Designing a minibinder against a PRD domain-containing protein from Leuconostoc mesenteroides

Target sequence: MTQLIESALTLIRHDLLPDIDSSNLNYQRLIVHLRFFVDRLLDESHIQKGENSFDNVMSQHLSESLQKRYTSSYQCAQRVINYFEKQTKQKTGVNEQVYLTMHLQRIVDSSI

Starting binder sequence: MKSIRELFIEIAKRLGISPEELEKNRDLVDEFADWLKVVVEKKNLSPKDQKKLVKAAVKILKRFLLN

Computed backbone of the complex, before any changes:
Amino acid sequence: MTQLIESALTLIRHDLLPDIDSSNLNYQRLIVHLRFFVDRLLDESHIQKGENSFDNVMSQHLSESLQKRYTSSYQCAQRVINYFEKQTKQKTGVNEQVYLTMHLQRIVDSSI
Amino acid sequence: MKSIRELFIEIAKRLGISPEELEKNRDLVDEFADWLKVVVEKKNLSPKDQKKLVKAAVKILKRFLLN
């Protein structure tokens, strides 16, 4: 758990947020979000279960829109997710890409 | 009939997102409404399918606000 989170934070600092520190409330929220993400990934392969066809359509559209509009946050989120998938040998759904991108972009926006 | 934005806000309230929480996150609500509008226009969705899509969008927003 701790090694996964520290590595993810290292990726995020290198790719997106070099100046983020522990005094930022969004930094603490990012750590909590990363912990929940890893817990879901380790606990369950059912991340895709329970979504209907419109859940998938909305998530796919949001992912495409985030990739175009918030490219840096999207790419950073993808690298973190690829790292987590490699380490846990679990696959994630497009929803997790959307959520992590949105959390990262919230931090980017608050730094302005 | 209500706009896609008004439908999104109405369904968000019905699914348990408080009016106060929606106001705190007004910029994000506006972004979700814009994304819904794009999808509705691109796919030429019926009113029934628009409602289903709006419910899906509210689920995503609600999960984001809880985390």

All structures and binding effects described here were computed rather than measured.

1. The first variant was K13E/D49E. Binder Lys13 had no steady target contact, while Asp49 packed on target Phe54. Bearing these mutations, the binder was predicted to bind about as strongly as before, and the starting design remained the current lead. Glu13 made no steady contact either, and Glu49 only grazed target Met58. The pose shifted, with gains and losses along helix 2 that may have cancelled out.

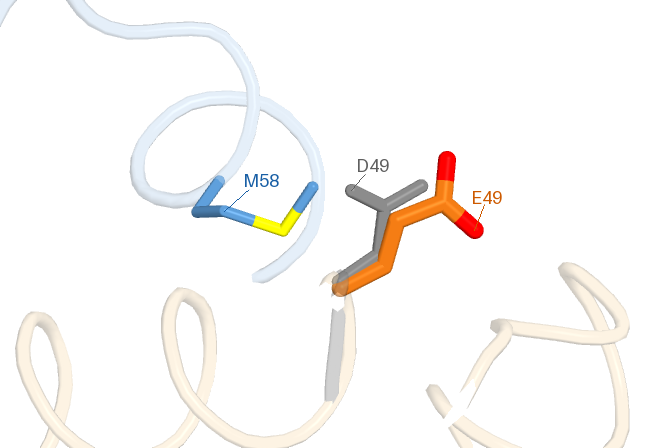
D49E near target Met58, with the old binder laid onto the new pose; old side chains are gray, new ones orange and target residues blue. Only one of the repeated predictions is pictured each time, with dashes for its possible hydrogen bonds; the text counts only contacts that most of the models share.

2. E31Q changed a helix 2 glutamate that only brushed target Arg69 and Tyr70. Predicted affinity was far higher, and this variant became the current lead. Gln31 packed on Arg69 and hydrogen-bonded to it, while binder Ala56 gained contact with target Met58. Turning a glancing contact into a well-seated polar one probably helped.

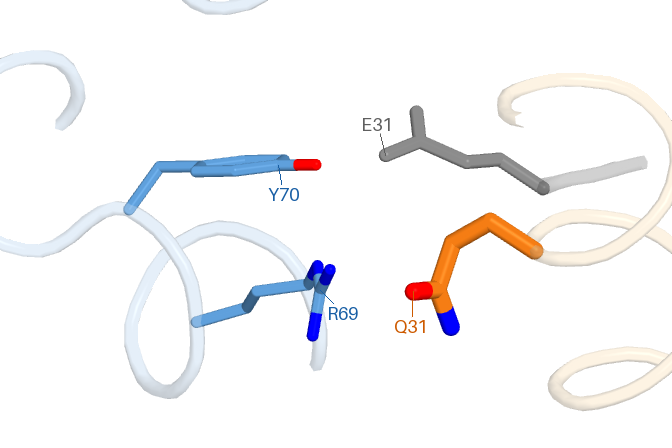
E31Q with target Arg69 and Tyr70.

3. L53S replaced a helix 3 leucine that packed on target Phe54 and Met58. The computed verdict was strongly unfavorable, and the mutation was dropped. No reliable pose emerged. Serine is small and polar, so it presumably could not cover these two hydrophobic side chains.

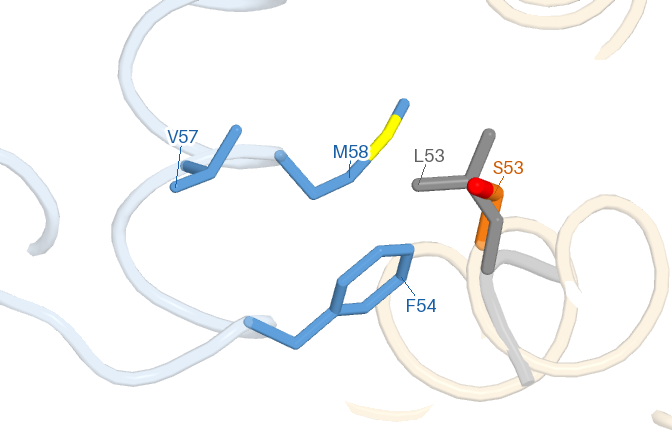
L53S with target Phe54, Val57 and Met58.

4. In Q31G/K52I/R63D, binder Gln31 had engaged target Arg69, and Lys52 had packed on Phe54. Binder Arg63 had packed on Tyr99 and formed a salt bridge with Glu96, though close to the like-charged Arg40. The variant was predicted to bind far less strongly and was discarded. It had no dependable pose. Glycine removes a side chain and destabilizes helices, and aspartate could repel target Glu96, but the effects could not be separated.

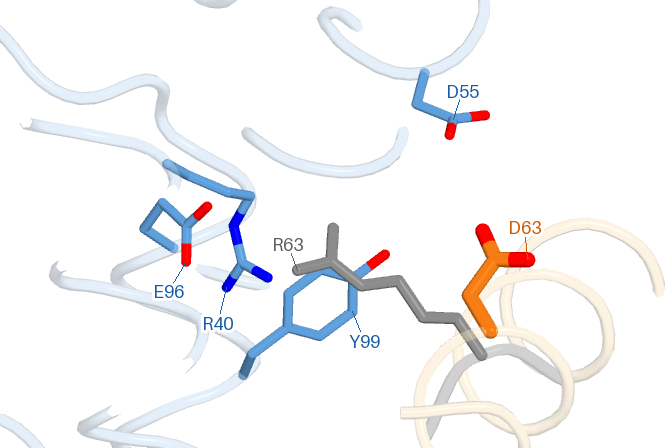
R63D with target Arg40, Asp55, Glu96 and Tyr99.

5. V38I/K59I altered a valine packed on target His61 and a lysine salt-bridged to target Asp55. Modelled affinity was lower than the current lead's, so neither mutation was kept. Ile38 still packed on His61, whereas Ile59 merely brushed target Tyr99. The lost charge pair was the likelier cause, although it was not tested alone.

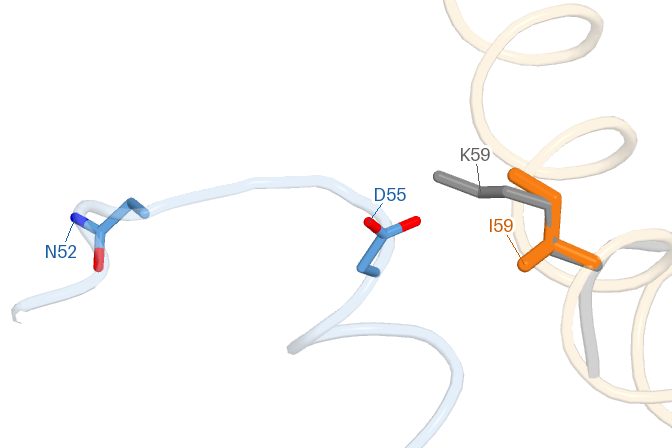
K59I with target Asn52 and Asp55.

6. Next came V38Q/I60V/R63T. Binder Val38 lay on target His61, Ile60 on Met58, Leu62 and Tyr99, and Arg63 against Glu96 and Tyr99. The predicted effect on binding was strongly unfavorable, and the current lead stood. The binder could not be placed with confidence. Less hydrophobic bulk at position 60 and the loss of charge at 63 were both plausible causes, and Gln38 may also have contributed.

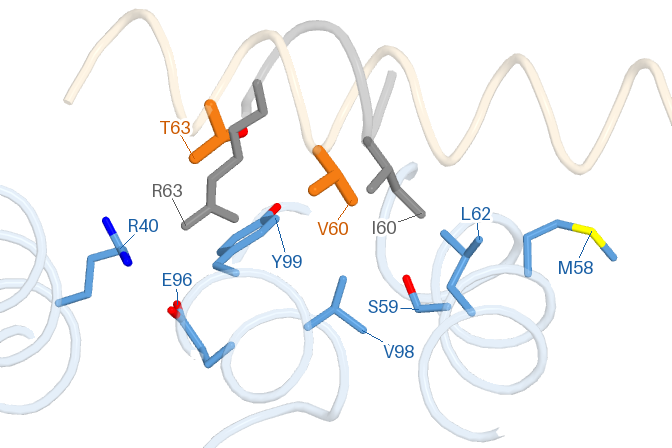
I60V and R63T with target Arg40, Met58, Ser59, Leu62, Glu96, Val98 and Tyr99.

7. F32V/N67K changed a helix 2 phenylalanine packed on target Leu62 and Met102, and the C-terminal asparagine, which touched target His33 and hydrogen-bonded to it through the backbone. With these mutations, the binder was expected to bind far less strongly, and both were rejected. The model found no convincing pose. Valine may have been too short to replace the ring, though Lys67 could have shared the blame.

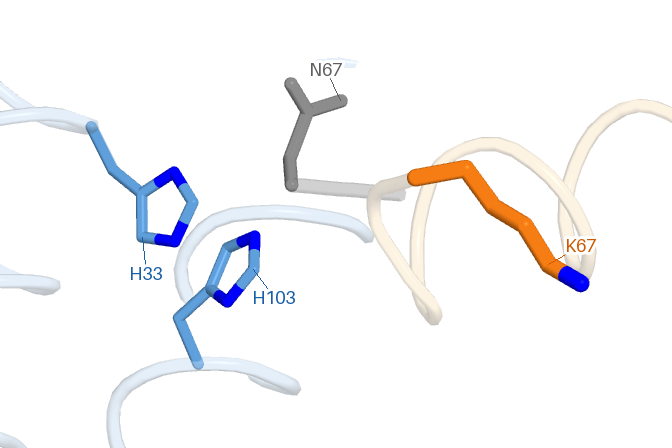
N67K with target His33 and His103, the variant laid onto the earlier design's pose.

8. L53T returned to the leucine resting on target Phe54 and Met58. Predicted affinity was far lower, and leucine stayed. Thr53 kept Met58 but lost Phe54. Binder helix 2 gained a contact at Lys43 but lost others at Gln31, Phe32 and Trp35. Together with the serine result, this suggested that a large nonpolar side chain here helps seat the whole binder.

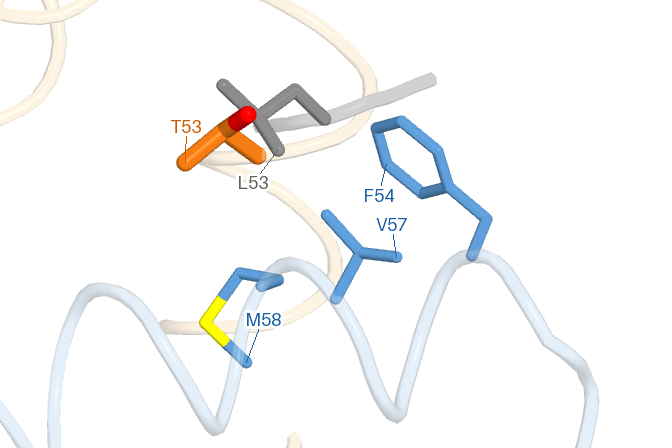
L53T with target Phe54, Val57 and Met58.

9. In V29I/W35D, binder Val29 had no steady target contact. Trp35, on helix 2, packed on target Leu62, Ser65 and Leu66, with a backbone hydrogen bond to His61. The computed verdict was favorable, and this variant became the current lead. Ile29 stayed clear of the target. Asp35 packed on His61 and Leu62, hydrogen-bonded to Ser65 and formed a salt bridge with Arg69. Binder Gln31 gained a hydrogen bond to Tyr70, while Asn67 lost its bond to His33. A carboxylate probably suited this polar edge better than a bulky ring, though Ile29 may have helped indirectly.

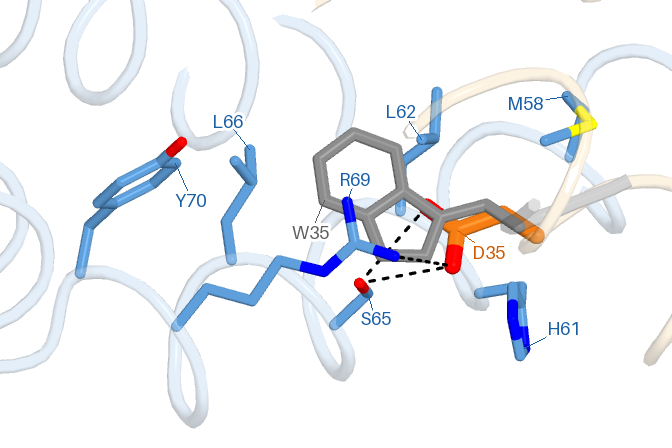
W35D with target Met58, His61, Leu62, Ser65, Leu66, Arg69 and Tyr70.

10. L45K/L53E replaced loop residue Leu45, which packed on target Phe54, and Leu53, which packed on both Phe54 and Met58. The resulting binder was predicted to bind far less strongly and was set aside. No trustworthy pose was obtained. Burying charges against a hydrophobic patch is costly, which could explain the loss from either mutation.

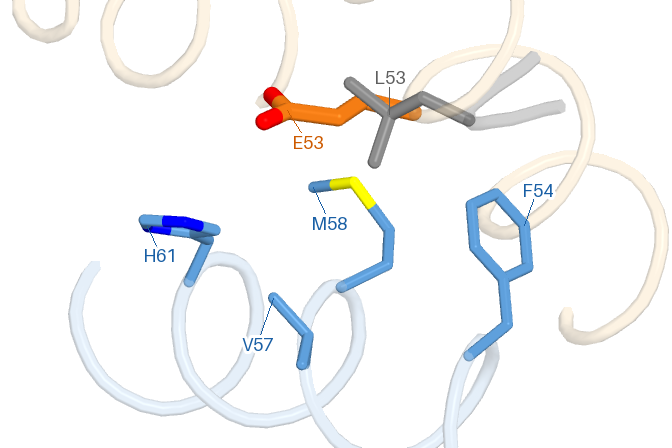
L53E with target Phe54, Val57, Met58 and His61.

11. In L7I/V38E/K43R, binder Leu7 had no steady target contact, Val38 packed on target His61, and Lys43 on Val57. Modelled affinity was similar to that of the current lead, which was retained. Ile7 stayed off the interface, Arg43 kept Val57, and Glu38 kept His61 while adding a hydrogen bond to it. That bond may only have repaid the cost of taking a carboxylate out of water.

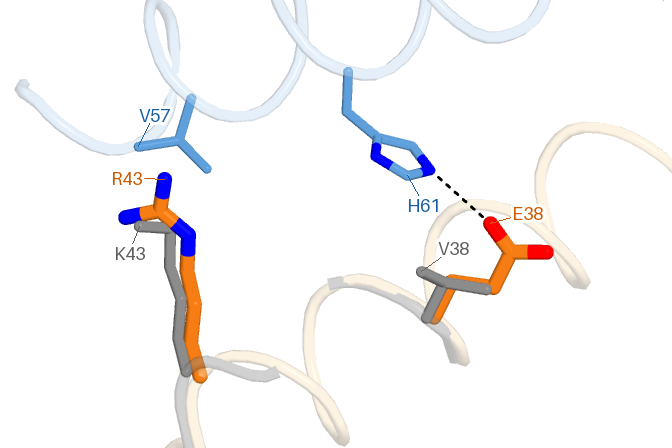
V38E and K43R with target Val57 and His61.

12. R14K/F32V combined a helix 1 arginine lacking steady target contact with the phenylalanine on target Leu62 and Met102. The predicted effect was strongly unfavorable, and neither mutation was carried forward. Neither new residue held a contact, although binder Ile60 picked up target Ser59. Both variants containing Val32 had now fared badly, pointing to the lost ring without isolating it.

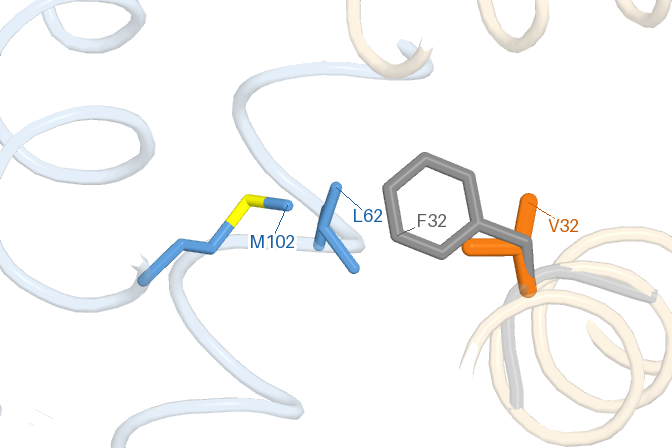
F32V with target Leu62 and Met102.

13. K52I was tried alone, at the helix 3 lysine packed on target Phe54. Bearing this mutation, the binder was expected to bind less strongly, so lysine stayed. Ile52 still packed on Phe54, and binder Asn67 regained its backbone hydrogen bond to target His33. These contacts did not explain the decline.

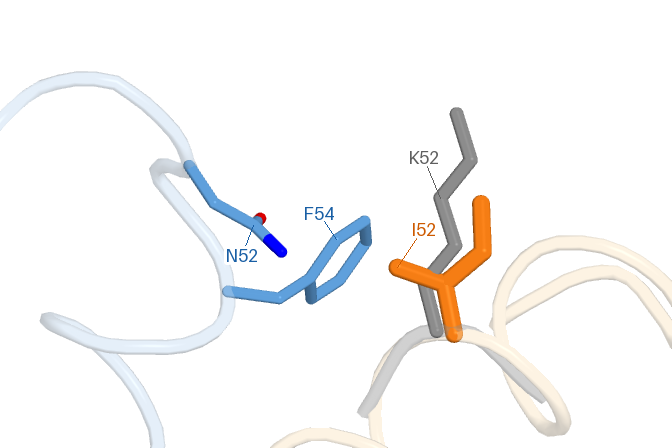
K52I with target Asn52 and Phe54.

14. A56N enlarged a helix 3 alanine that sat against target Asp55. Computed affinity was far lower, and the mutation was dropped. Asn56 packed on Asp55 and hydrogen-bonded to its backbone, and binder Ile60 gained target Ser59, but binder Lys59 lost its salt bridge to Asp55. The larger side chain probably crowded a tight spot and disrupted that pair.

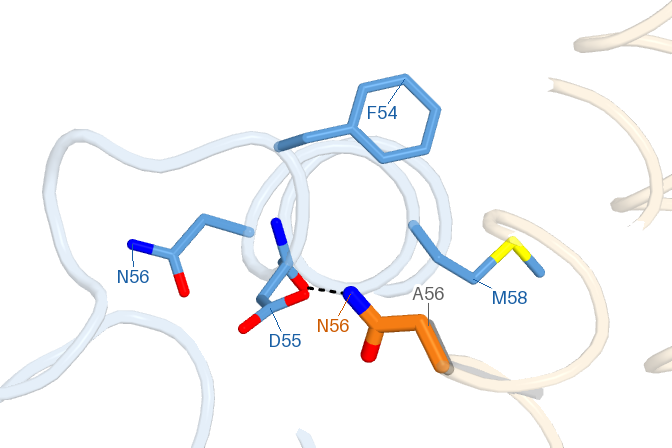
A56N with target Phe54, Asp55, Asn56 and Met58.

15. D27K/Q31E/D34E lay wholly on helix 2. Binder Asp27 had no steady contact, Gln31 packed on target Arg69 and Tyr70 and hydrogen-bonded to the latter, and Asp34 grazed Arg69. The predicted verdict was favorable, and this variant became the current lead. Glu31 kept the glutamine's contacts and added a salt bridge and a backbone hydrogen bond to Arg69. Lys27 only brushed Tyr70, and Glu34 only brushed Arg69. The same glutamate had scarcely reached the target in the starting design, so its new neighbors, including Asp35, may have helped position it. No single mutation could be credited.

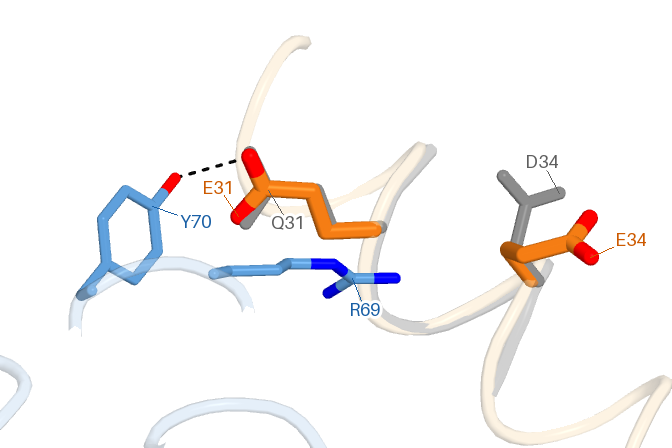
Q31E and D34E with target Arg69 and Tyr70.

16. K59R exchanged the lysine salt-bridged to target Asp55. The binder was predicted to bind with about unchanged strength, and the current lead was kept. Arg59 formed the same salt bridge, suggesting that either positive side chain could serve.

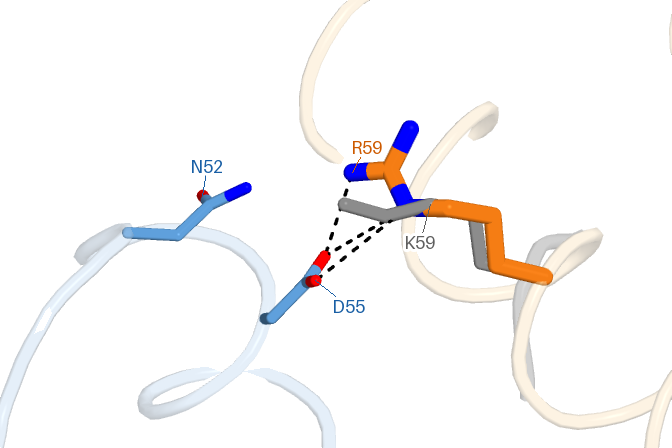
K59R with target Asn52 and Asp55.

The best design was variant 15, which differed from the start by D27K/V29I/D34E/W35D, position 31 having returned to glutamate. It was predicted to bind far more strongly than the starting design, with a confidently modelled interface.

Final binder sequence: MKSIRELFIEIAKRLGISPEELEKNRKLIDEFAEDLKVVVEKKNLSPKDQKKLVKAAVKILKRFLLN

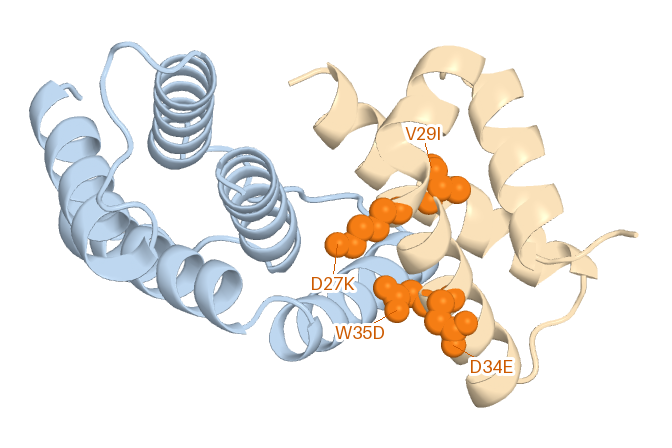
The final complex, with the target pale blue, the binder pale orange and side chains that differ from the start as orange spheres.

Overall, the predictions favored a hydrophobic center flanked by matched polar contacts. The center needed a large nonpolar residue at binder position 53, against target Phe54 and Met58, and apparently an aromatic ring at 32, against Leu62 and Met102. Binder Leu45, Ile60 and Phe64 extended this packing, though none was tested alone. At one edge, target Ser65, Arg69 and Tyr70 were best served by binder Asp35 and Glu31, with glutamine also useful at 31. Along helix 3, the preferred designs had lysine at 52, a small residue at 56, a positive charge at 59 facing target Asp55, and Arg63 facing target Glu96. Binder positions 38 and 43 appeared more tolerant. The predictions argued against shrinking or charging the hydrophobic anchors, placing isoleucine at 52, and adding a hydrogen bond at the expense of an existing salt bridge.